Mutational analysis of a minibinder against BPUM_2431

The target was the UPF0735 ACT domain-containing protein BPUM_2431 from Bacillus pumilus.

Target sequence: MKEETFYLVREDVLPDAMRKTLEVKKLLDRKKADSVADAVQQADLSRSAFYKYRDAVFPFYTMVKEQIITLFFHLEDRSGALSRLLQIVADSGCNVLSIHQTIPLQGRANVTLSISTAGMADDINTVMNQLRKLEFVEKVEILGSGA

Starting minibinder sequence: SLNLYFVPLAALEEGGGDEEEEEEEEVSDEEILKEFQQFLVEKYGSIYLSSMEAYVEAFSEFWNRRRQ

Predicted structure:
């Protein structure tokens, strides 16, 4: 069995058959085609070419960069706590997609943030460490990476 | 847009490849990406690596292990 070595290739220099293969994958994933036969016809690609390249081109971008991350915070109920937390997230280049905060109980509240890391200037661990250093943050976790 | 893609050397060598590895099993790119992320967590403790070169090496190792 032959060992495979991969390279990173820009989209604008991919051979035409590989670009069409990516289009076929998109058509199938978005249910814009009913079958492989339908999808390859729409993309003007042969079925044999699709199967040849199906496992030969994978998006790097979606693997590592555009992730939606859900953060869970256990906070002390203090004036301005949410605002300071959100400022750190915003300053890191992340987009906040949703916020859910519980009504404080016994002086504590839970906050769930869904964020997009696409514009992040630093890695997520740097942001998590900054959040953990806030006096009013008792706990911060990554609950999951949503795709 | 400046999208990047993992591409094996054999796919860049037009017409010279061995066609024996045509696979009929439909595994979506989404499933492969999830498997790769799990591989990264298991081996490195994080899906975030320090360089693009690290991701290339990791994906090559992941793919070769997956096929064996």
């Amino acid at each position: 069995m032959k060992e495979e070595t991969f390279y990173l290739v820009r989209e604008d220099v991919l051979p035409d058959a590989m670009r069409k293969t990516l289009e076929v994958k998109k058509l199938l994933d978005r249910k814009k085609a009913d079958s492989v036969a339908d999808a390859v016809q729409q993309a003007d690609l042969s079925r044999s070419a699709f199967y040849k390249y199906r496992d030969a081109v994978f998006p790097f971008y979606t693997m590592v960069k555009e992730q939606i991350i859900t953060l869970f915070f256990h906070l002390e109920d203090r004036s301005g706590a949410l605002s300071r937390l959100l400022q750190i997230v915003a300053d890191s280049g992340c987009n906040v997609l949703s916020i859910h905060q519980t009504i404080p109980l016994q002086g504590r509240a839970n906050v769930t943030l869904s964020i997009s890391t696409a514009g992040m200037a630093d890695d997520i661990n740097t942001v998590m460490n900054q959040l953990r250093k806030l006096e009013f943050v008792e706990k911060v976790e990554i609950l999951g990476s949503g795709a | 847009s400046l999208n990047l893609y993992f591409v094996p050397l054999a796919a860049l060598e037009e017409g010279g490849g061995d066609e024996e590895e045509e696979e009929e099993e439909e595994v979506s790119d989404e499933e492969i990406l999830k498997e790769f992320q799990q591989f990264l967590v298991e081996k490195y403790g994080s899906i975030y690596l320090s360089s693009m070169e690290a991701y290339v090496e990791a994906f090559s190792e992941f793919w070769n292990r997956r096929r064996q």

All structures were predicted, and every binding outcome was inferred from them rather than measured.

The first variant carried Asp18Gly in a loop of the starting binder, which could not be placed reliably on the target. In the predictions, the mutation appeared neutral for binding. The placement remained uncertain, and the starting design stayed as the baseline, the best design so far.

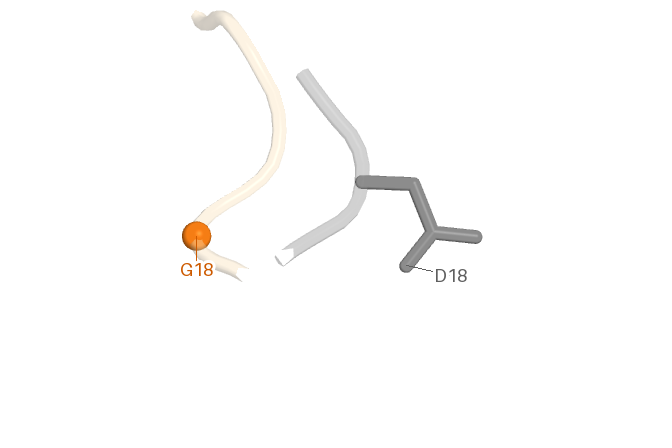
Asp18Gly with the old binder overlaid on the new pose, the old side chain gray and the new one orange; target residues, blue in close-ups, are too distant to appear here. The close-ups each come from a single predicted structure, whose polar contacts are dashed; the discussion ignores those that don't recur across predictions.

Leu4Met/Glu19Leu/Val56Ile altered the binder's first strand, a loop and the third helix, none of which had assignable contacts. This combination left predicted binding about the same. There was still no dependable pose to interpret, and the mutations were dropped.

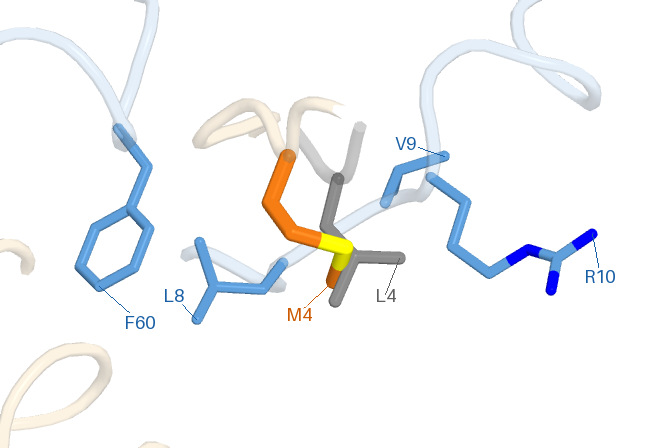
Leu4Met with target Leu8, Val9, Arg10 and Phe60.

Glu14Gly/Asp18Gly/Glu24Arg replaced two acidic loop residues and one in the second strand of the unplaced binder. Following these mutations, predicted binding was enhanced, and the variant became the baseline. A pose emerged in which Arg24 made a backbone hydrogen bond to target Arg54, while neither glycine had a persistent contact. Reducing the charge of this very acidic segment may have helped, although no single mutation could be credited.

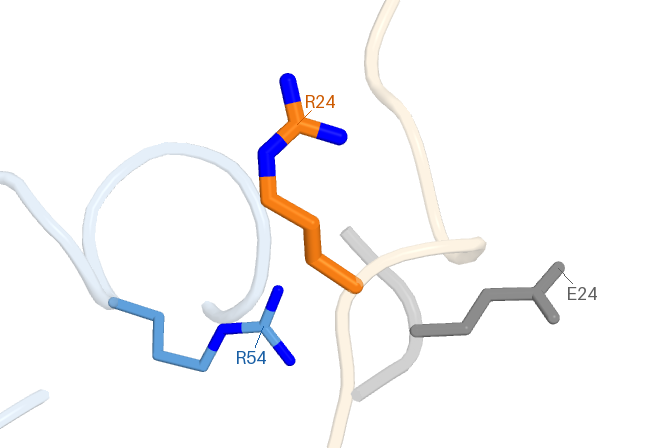
Glu24Arg with target Arg54.

Glu26Tyr/Glu42Arg changed a loop residue that grazed target Arg54 and a second-helix residue with no stable contact. The change helped modelled binding and was carried forward. Tyr26 lay against target Leu28 and hydrogen-bonded to target Asp29, and binder Phe6 gained contact with target Phe58; Arg42 remained unengaged. Tyrosine plausibly suited this partly hydrophobic, partly acidic patch better than glutamate, but the shift in net charge could also have mattered.

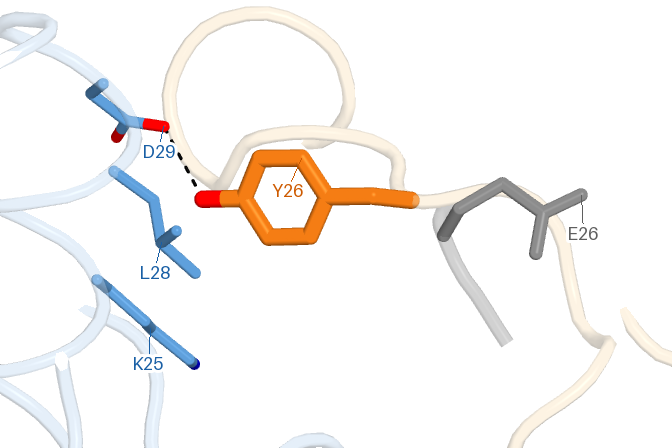
Glu26Tyr with target Lys25, Leu28 and Asp29.

In Arg24Asn/Ser28Phe/Met52Ile, the arginine had formed a salt bridge with target Asp55 near the like-charged Arg54, the serine had brushed target Asp29, and the methionine had contacted target Leu8. Once these mutations were introduced, the predicted interaction weakened, and they were discarded. Ile52 kept its contact and Phe28 met target Leu28 and Asp29, but Asn24 disengaged and binder Tyr26 lost its hydrogen bond. These polar losses may have outweighed contacts gained elsewhere.

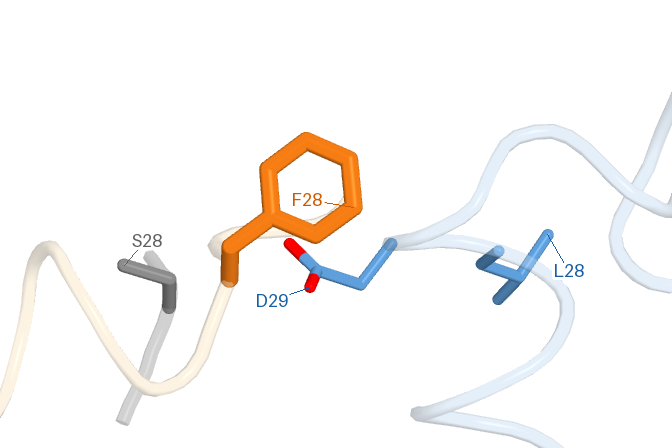
Ser28Phe with target Leu28 and Asp29.

Leu9Met/Glu22Asn/Tyr48Arg replaced a leucine contacting target Thr5 and Tyr7, a glutamate engaging target Arg47 and Tyr51, and a tyrosine skimming target Gln67. By computation, the variant appeared neutral, and the baseline stood. Met9 preserved the leucine's contacts, Asn22 lost the salt bridge to target Arg47, and Arg48 formed one with target Glu66. The gains and losses may have cancelled.

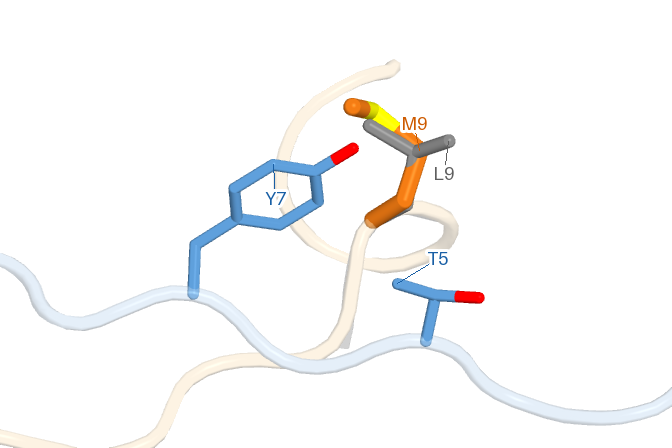
Leu9Met with target Thr5 and Tyr7.

Tyr5Ile/Asn64His came next. The first-strand tyrosine had paired its backbone with target Val9 and sat among target Glu11, Leu14, Leu22, Val57, Phe58 and Pro59; the asparagine had contacted target Glu3 and hydrogen-bonded to the target Glu4 backbone. This pair hurt predicted binding and was not kept. Ile5 retained the same partners, whereas His64 only grazed target Glu3, and binder Arg24 lost its salt bridge. Poorer filling by the smaller isoleucine or the lost polar bonds could have been responsible.

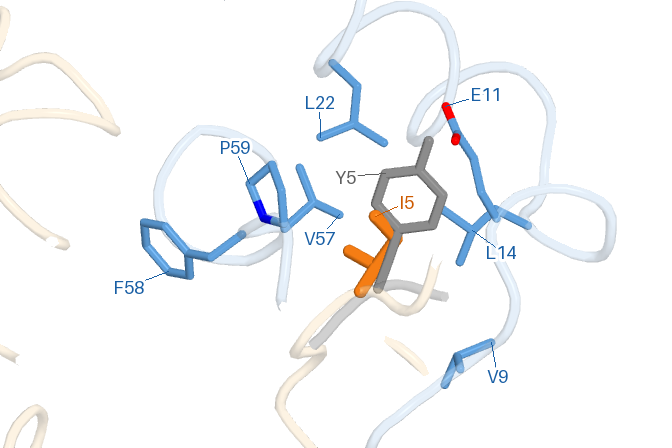
Tyr5Ile with target Val9, Glu11, Leu14, Leu22, Val57, Phe58 and Pro59.

Phe6Leu/Lys34Leu replaced a first-strand ring nestled against target Phe6, Leu8, Phe58 and Phe60, and a helical lysine without lasting contacts. Following the mutations, computed binding was reduced, so the baseline was retained. Leu6 kept its backbone bond to target Phe58 but stopped packing against it, reaching target Met63 instead, and Leu34 met target Leu97. Leucine probably fitted the aromatic cluster less well, although binder Arg24 and Tyr26 also lost contacts.

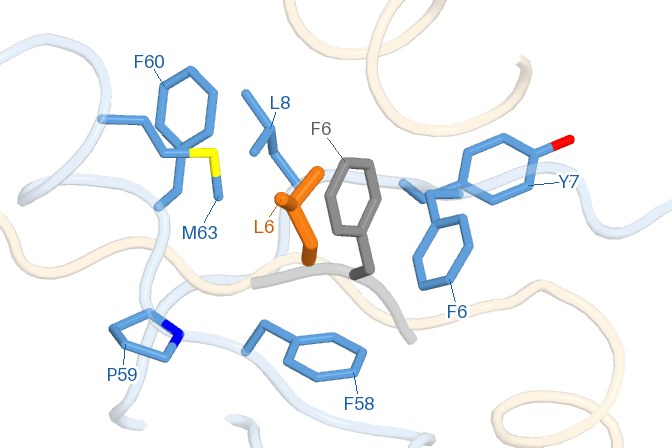
Phe6Leu with target residues including Phe6, Leu8, Phe58, Phe60 and Met63.

Tyr26Leu/Leu33Gln/Met52Phe altered residues that had contacted the target at Leu28 and Asp29, at Pro59, and at Leu8, respectively. The change was neutral for predicted binding and was not adopted. Leu26 shifted to target Arg54, Gln33 hydrogen-bonded to the backbone of target Thr62 and Met63, and Phe52 added target Phe60. The new contacts may have offset those of the missing tyrosine.

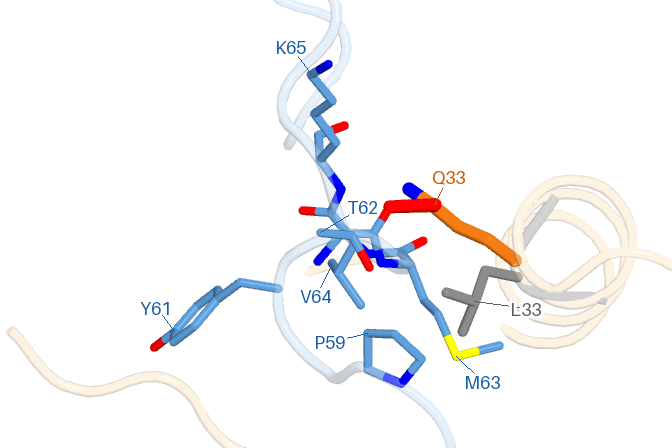
Leu33Gln with target Pro59 and Tyr61 through Lys65.

Pro8Ser changed the end of the binder's first strand, where proline had rested on target Phe6 and Ala56. Once serine was introduced, the modelled interaction strengthened, giving a new baseline. Ser8 kept both contacts and added a backbone-to-backbone hydrogen bond with target Ala56. Unlike proline, serine has a backbone NH, so extended strand pairing was a likely explanation, even though binder Phe6 lost some packing.

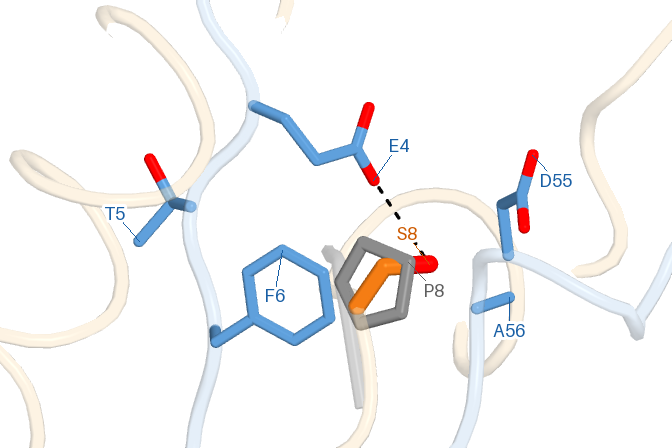
Pro8Ser with target Glu4, Thr5, Phe6, Asp55 and Ala56.

Gly16Ala added a methyl group at a loop position with no consistent target contact. In the models, it appeared neutral for binding and was set aside. Ala16 only brushed target Lys52, presumably too lightly to matter, and contacts gained elsewhere brought no evident benefit.

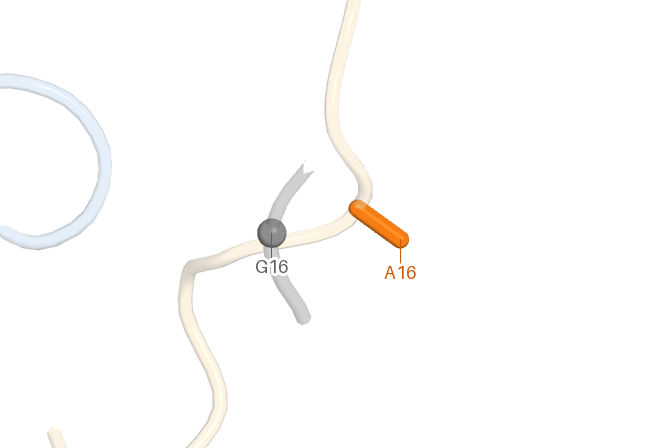
Gly16Ala, with no target residue near enough to be drawn.

Asn3Met/Asp29Leu replaced an asparagine backbone-paired with target Glu11 and an aspartate that touched target Pro59 and formed a salt bridge with target Lys25. These mutations hurt predicted binding and were rejected. Met3 kept the pairing and added target Tyr61. Leu29 kept the packing and gained a backbone bond to target Asp29, but could not form the salt bridge, a plausible source of the decline.

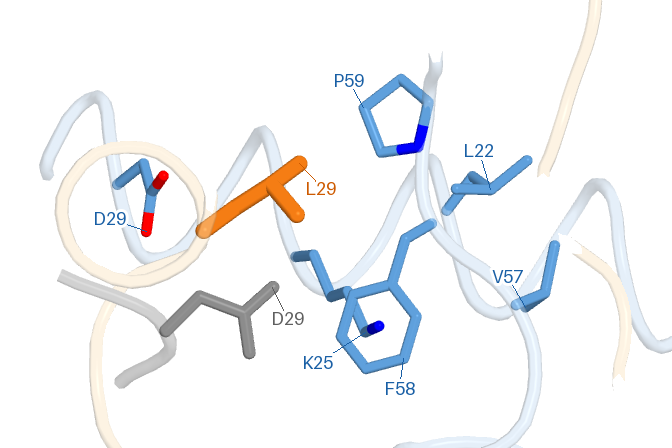
Binder Asp29Leu with target Leu22, Lys25, Asp29 and Val57 through Pro59.

Leu2Pro/Phe6Leu altered a loop leucine lying on target Arg10 and the phenylalanine then packed against target Leu8 and Phe60. Following these mutations, predicted binding was reduced, and the baseline was unchanged. Pro2 scarcely reached target Arg10, while Leu6 kept its partners and added target Phe6. Local contacts did not clearly explain the result, but a second decline involving Phe6Leu suggested a preference for the ring.

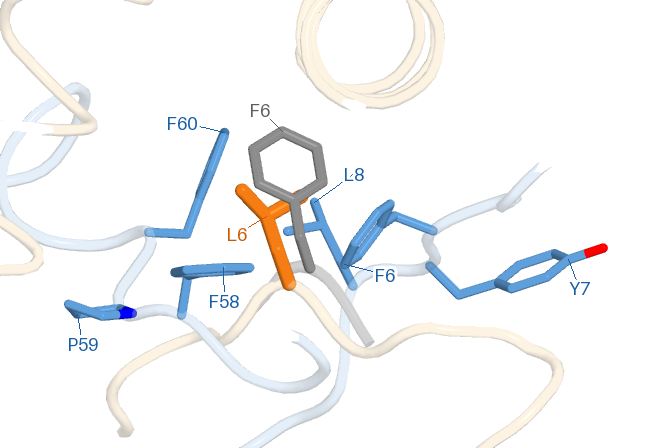
Phe6Leu with target Phe6 through Leu8 and Phe58 through Phe60.

Gly16Ala/Leu33Gln/Met52Phe revisited the unengaged glycine, the leucine on target Pro59 and the methionine on target Leu8. The change helped computed binding and was carried forward. Ala16 remained free, Gln33 lay against target Tyr61, and Phe52 spanned target Leu8, Phe60 and Val64. Broader hydrophobic coverage may have contributed. Gly16Ala alone had been neutral, which pointed to the other two mutations, whose benefit Tyr26Leu may earlier have masked.

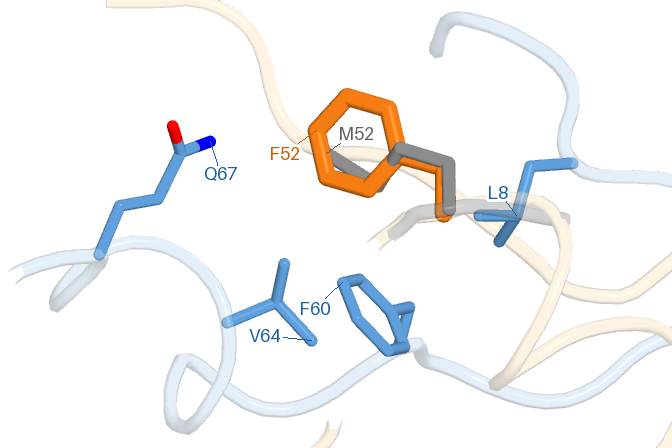
Met52Phe with target Leu8, Phe60, Val64 and Gln67, the old binder overlaid on the new pose.

In Leu2Pro/Val56Ala, the leucine had contacted target Arg10, Glu11 and Asp12, and the third-helix valine target Tyr7 and Leu8. Once both mutations were introduced, the predicted interaction strengthened, and this variant became the baseline. Pro2 moved onto target Pro59 and Tyr61, and binder Ala56 retained only target Tyr7. Proline may have suited these ring-bearing neighbors better than leucine suited a charged patch. It had not reached them in Leu2Pro/Phe6Leu, however, and its effect could not be separated from that of Val56Ala.

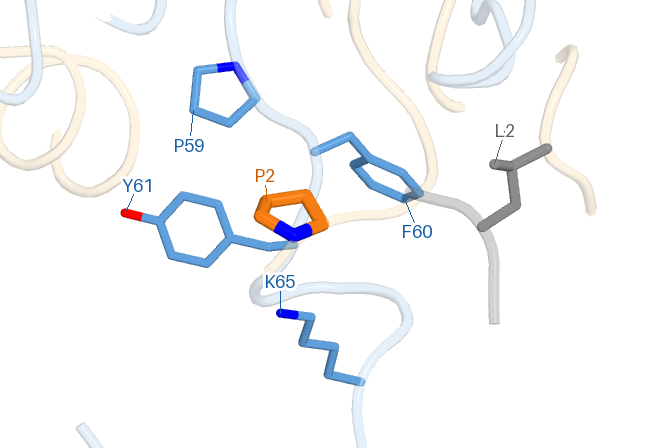
Leu2Pro with target Pro59, Phe60, Tyr61 and Lys65, the old binder overlaid on the new pose.

Phe6Pro/Asp29Ala/Phe52Pro replaced the ring in the target's aromatic cluster, the aspartate paired with target Lys25, and the ring on target Leu8 and Phe60. In the predictions, the variant appeared to compromise binding severely, and it was discarded. Pro6 lost target Phe6, Ala29 lost the salt bridge, Pro52 shifted to target Val64 and Lys65, and binder Leu4 no longer paired with target Phe60. Prolines within a strand and a helix probably added backbone strain to these losses.

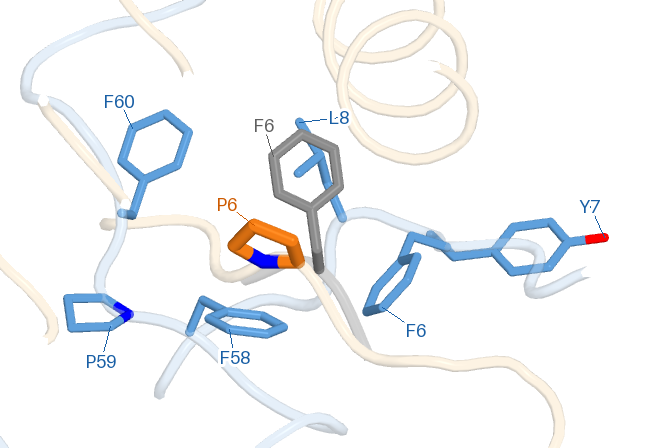
Phe6Pro with target Phe6 through Leu8 and Phe58 through Phe60.

Gln37Tyr/Gln68Met changed a second-helix glutamine that hydrogen-bonded to target Thr62 and touched target Met63, along with the binder's unengaged last residue. This pair made little difference to modelled binding and was not retained. Tyr37 bonded instead to the backbone of target Tyr61, and Met68 grazed target Met1. One hydrogen bond seemingly substituted for another.

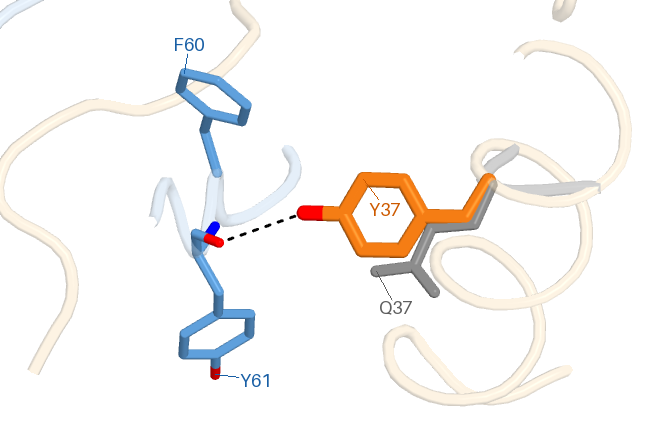
Gln37Tyr with target Phe60 and Tyr61, the old binder overlaid on the new pose.

Tyr5Trp/Ala11Val/Gln68Ile altered the tyrosine in the patch around target Leu14 and Leu22, an alanine on target Tyr53, and the free terminal glutamine. Following these mutations, predicted binding was reduced, and they were dropped. Trp5 lost target Val57, Val11 added target Met18 and Ala56, and binder Ile68 met target Met1. Binder Pro2 also left target Pro59 and Tyr61, suggesting that added bulk disturbed the fit.

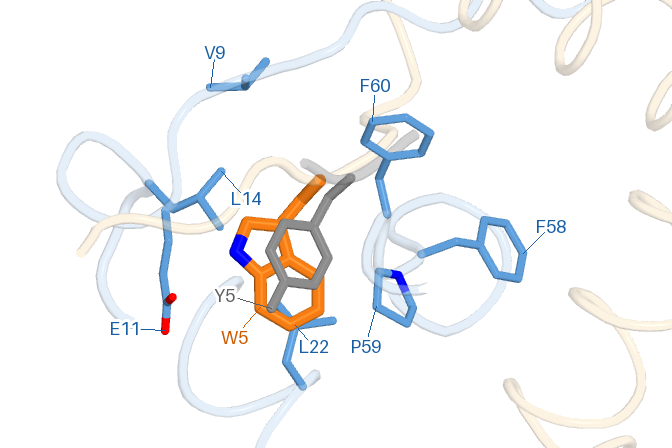
Tyr5Trp with target Val9, Glu11, Leu14, Leu22 and Phe58 through Phe60.

The best design carried Leu2Pro/Pro8Ser/Glu14Gly/Gly16Ala/Asp18Gly/Glu24Arg/Glu26Tyr/Leu33Gln/Glu42Arg/Met52Phe/Val56Ala. It was predicted to bind far better than the starting design, with moderate confidence in its interface.

Final sequence: SPNLYFVSLAALEGGAGGEEEEEREYVSDEEIQKEFQQFLVRKYGSIYLSSFEAYAEAFSEFWNRRRQ

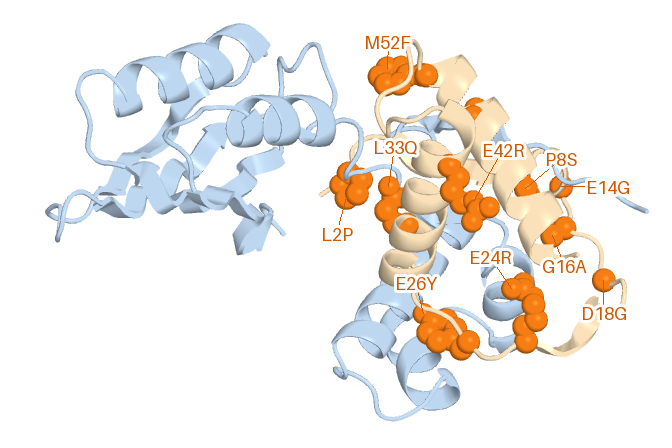
The final complex, with the target pale blue, the binder pale orange and side chains that differ from the start as orange spheres.

Overall, the predictions favored a binder whose residues 3 to 9 paired through the backbone with two target segments, Thr5 to Glu11 and Ala56 to Phe60. Within that binder stretch they favored tyrosine at position 5, phenylalanine at 6 and a residue with a backbone NH, such as serine, at 8; only the last preference was isolated by a single mutation. Around it, the favored binder had proline at 2 and phenylalanine at 52 on hydrophobic surfaces, glutamine at 33 near target Thr62, and a small residue at 56. Binder Phe59 and Trp63, never varied, also covered target Phe6 and Phe58.

At the polar edge, the models favored binder Arg24 opposite target Asp55, binder Tyr26 opposite target Asp29, and binder Asp29 opposite target Lys25, together with less acidity across binder positions 14 to 26. They disfavored variants that replaced the salt-bridging residues at 24 or 29, put isoleucine or tryptophan at 5, or removed the ring at 6, and most strongly the one with prolines at 6 and 52.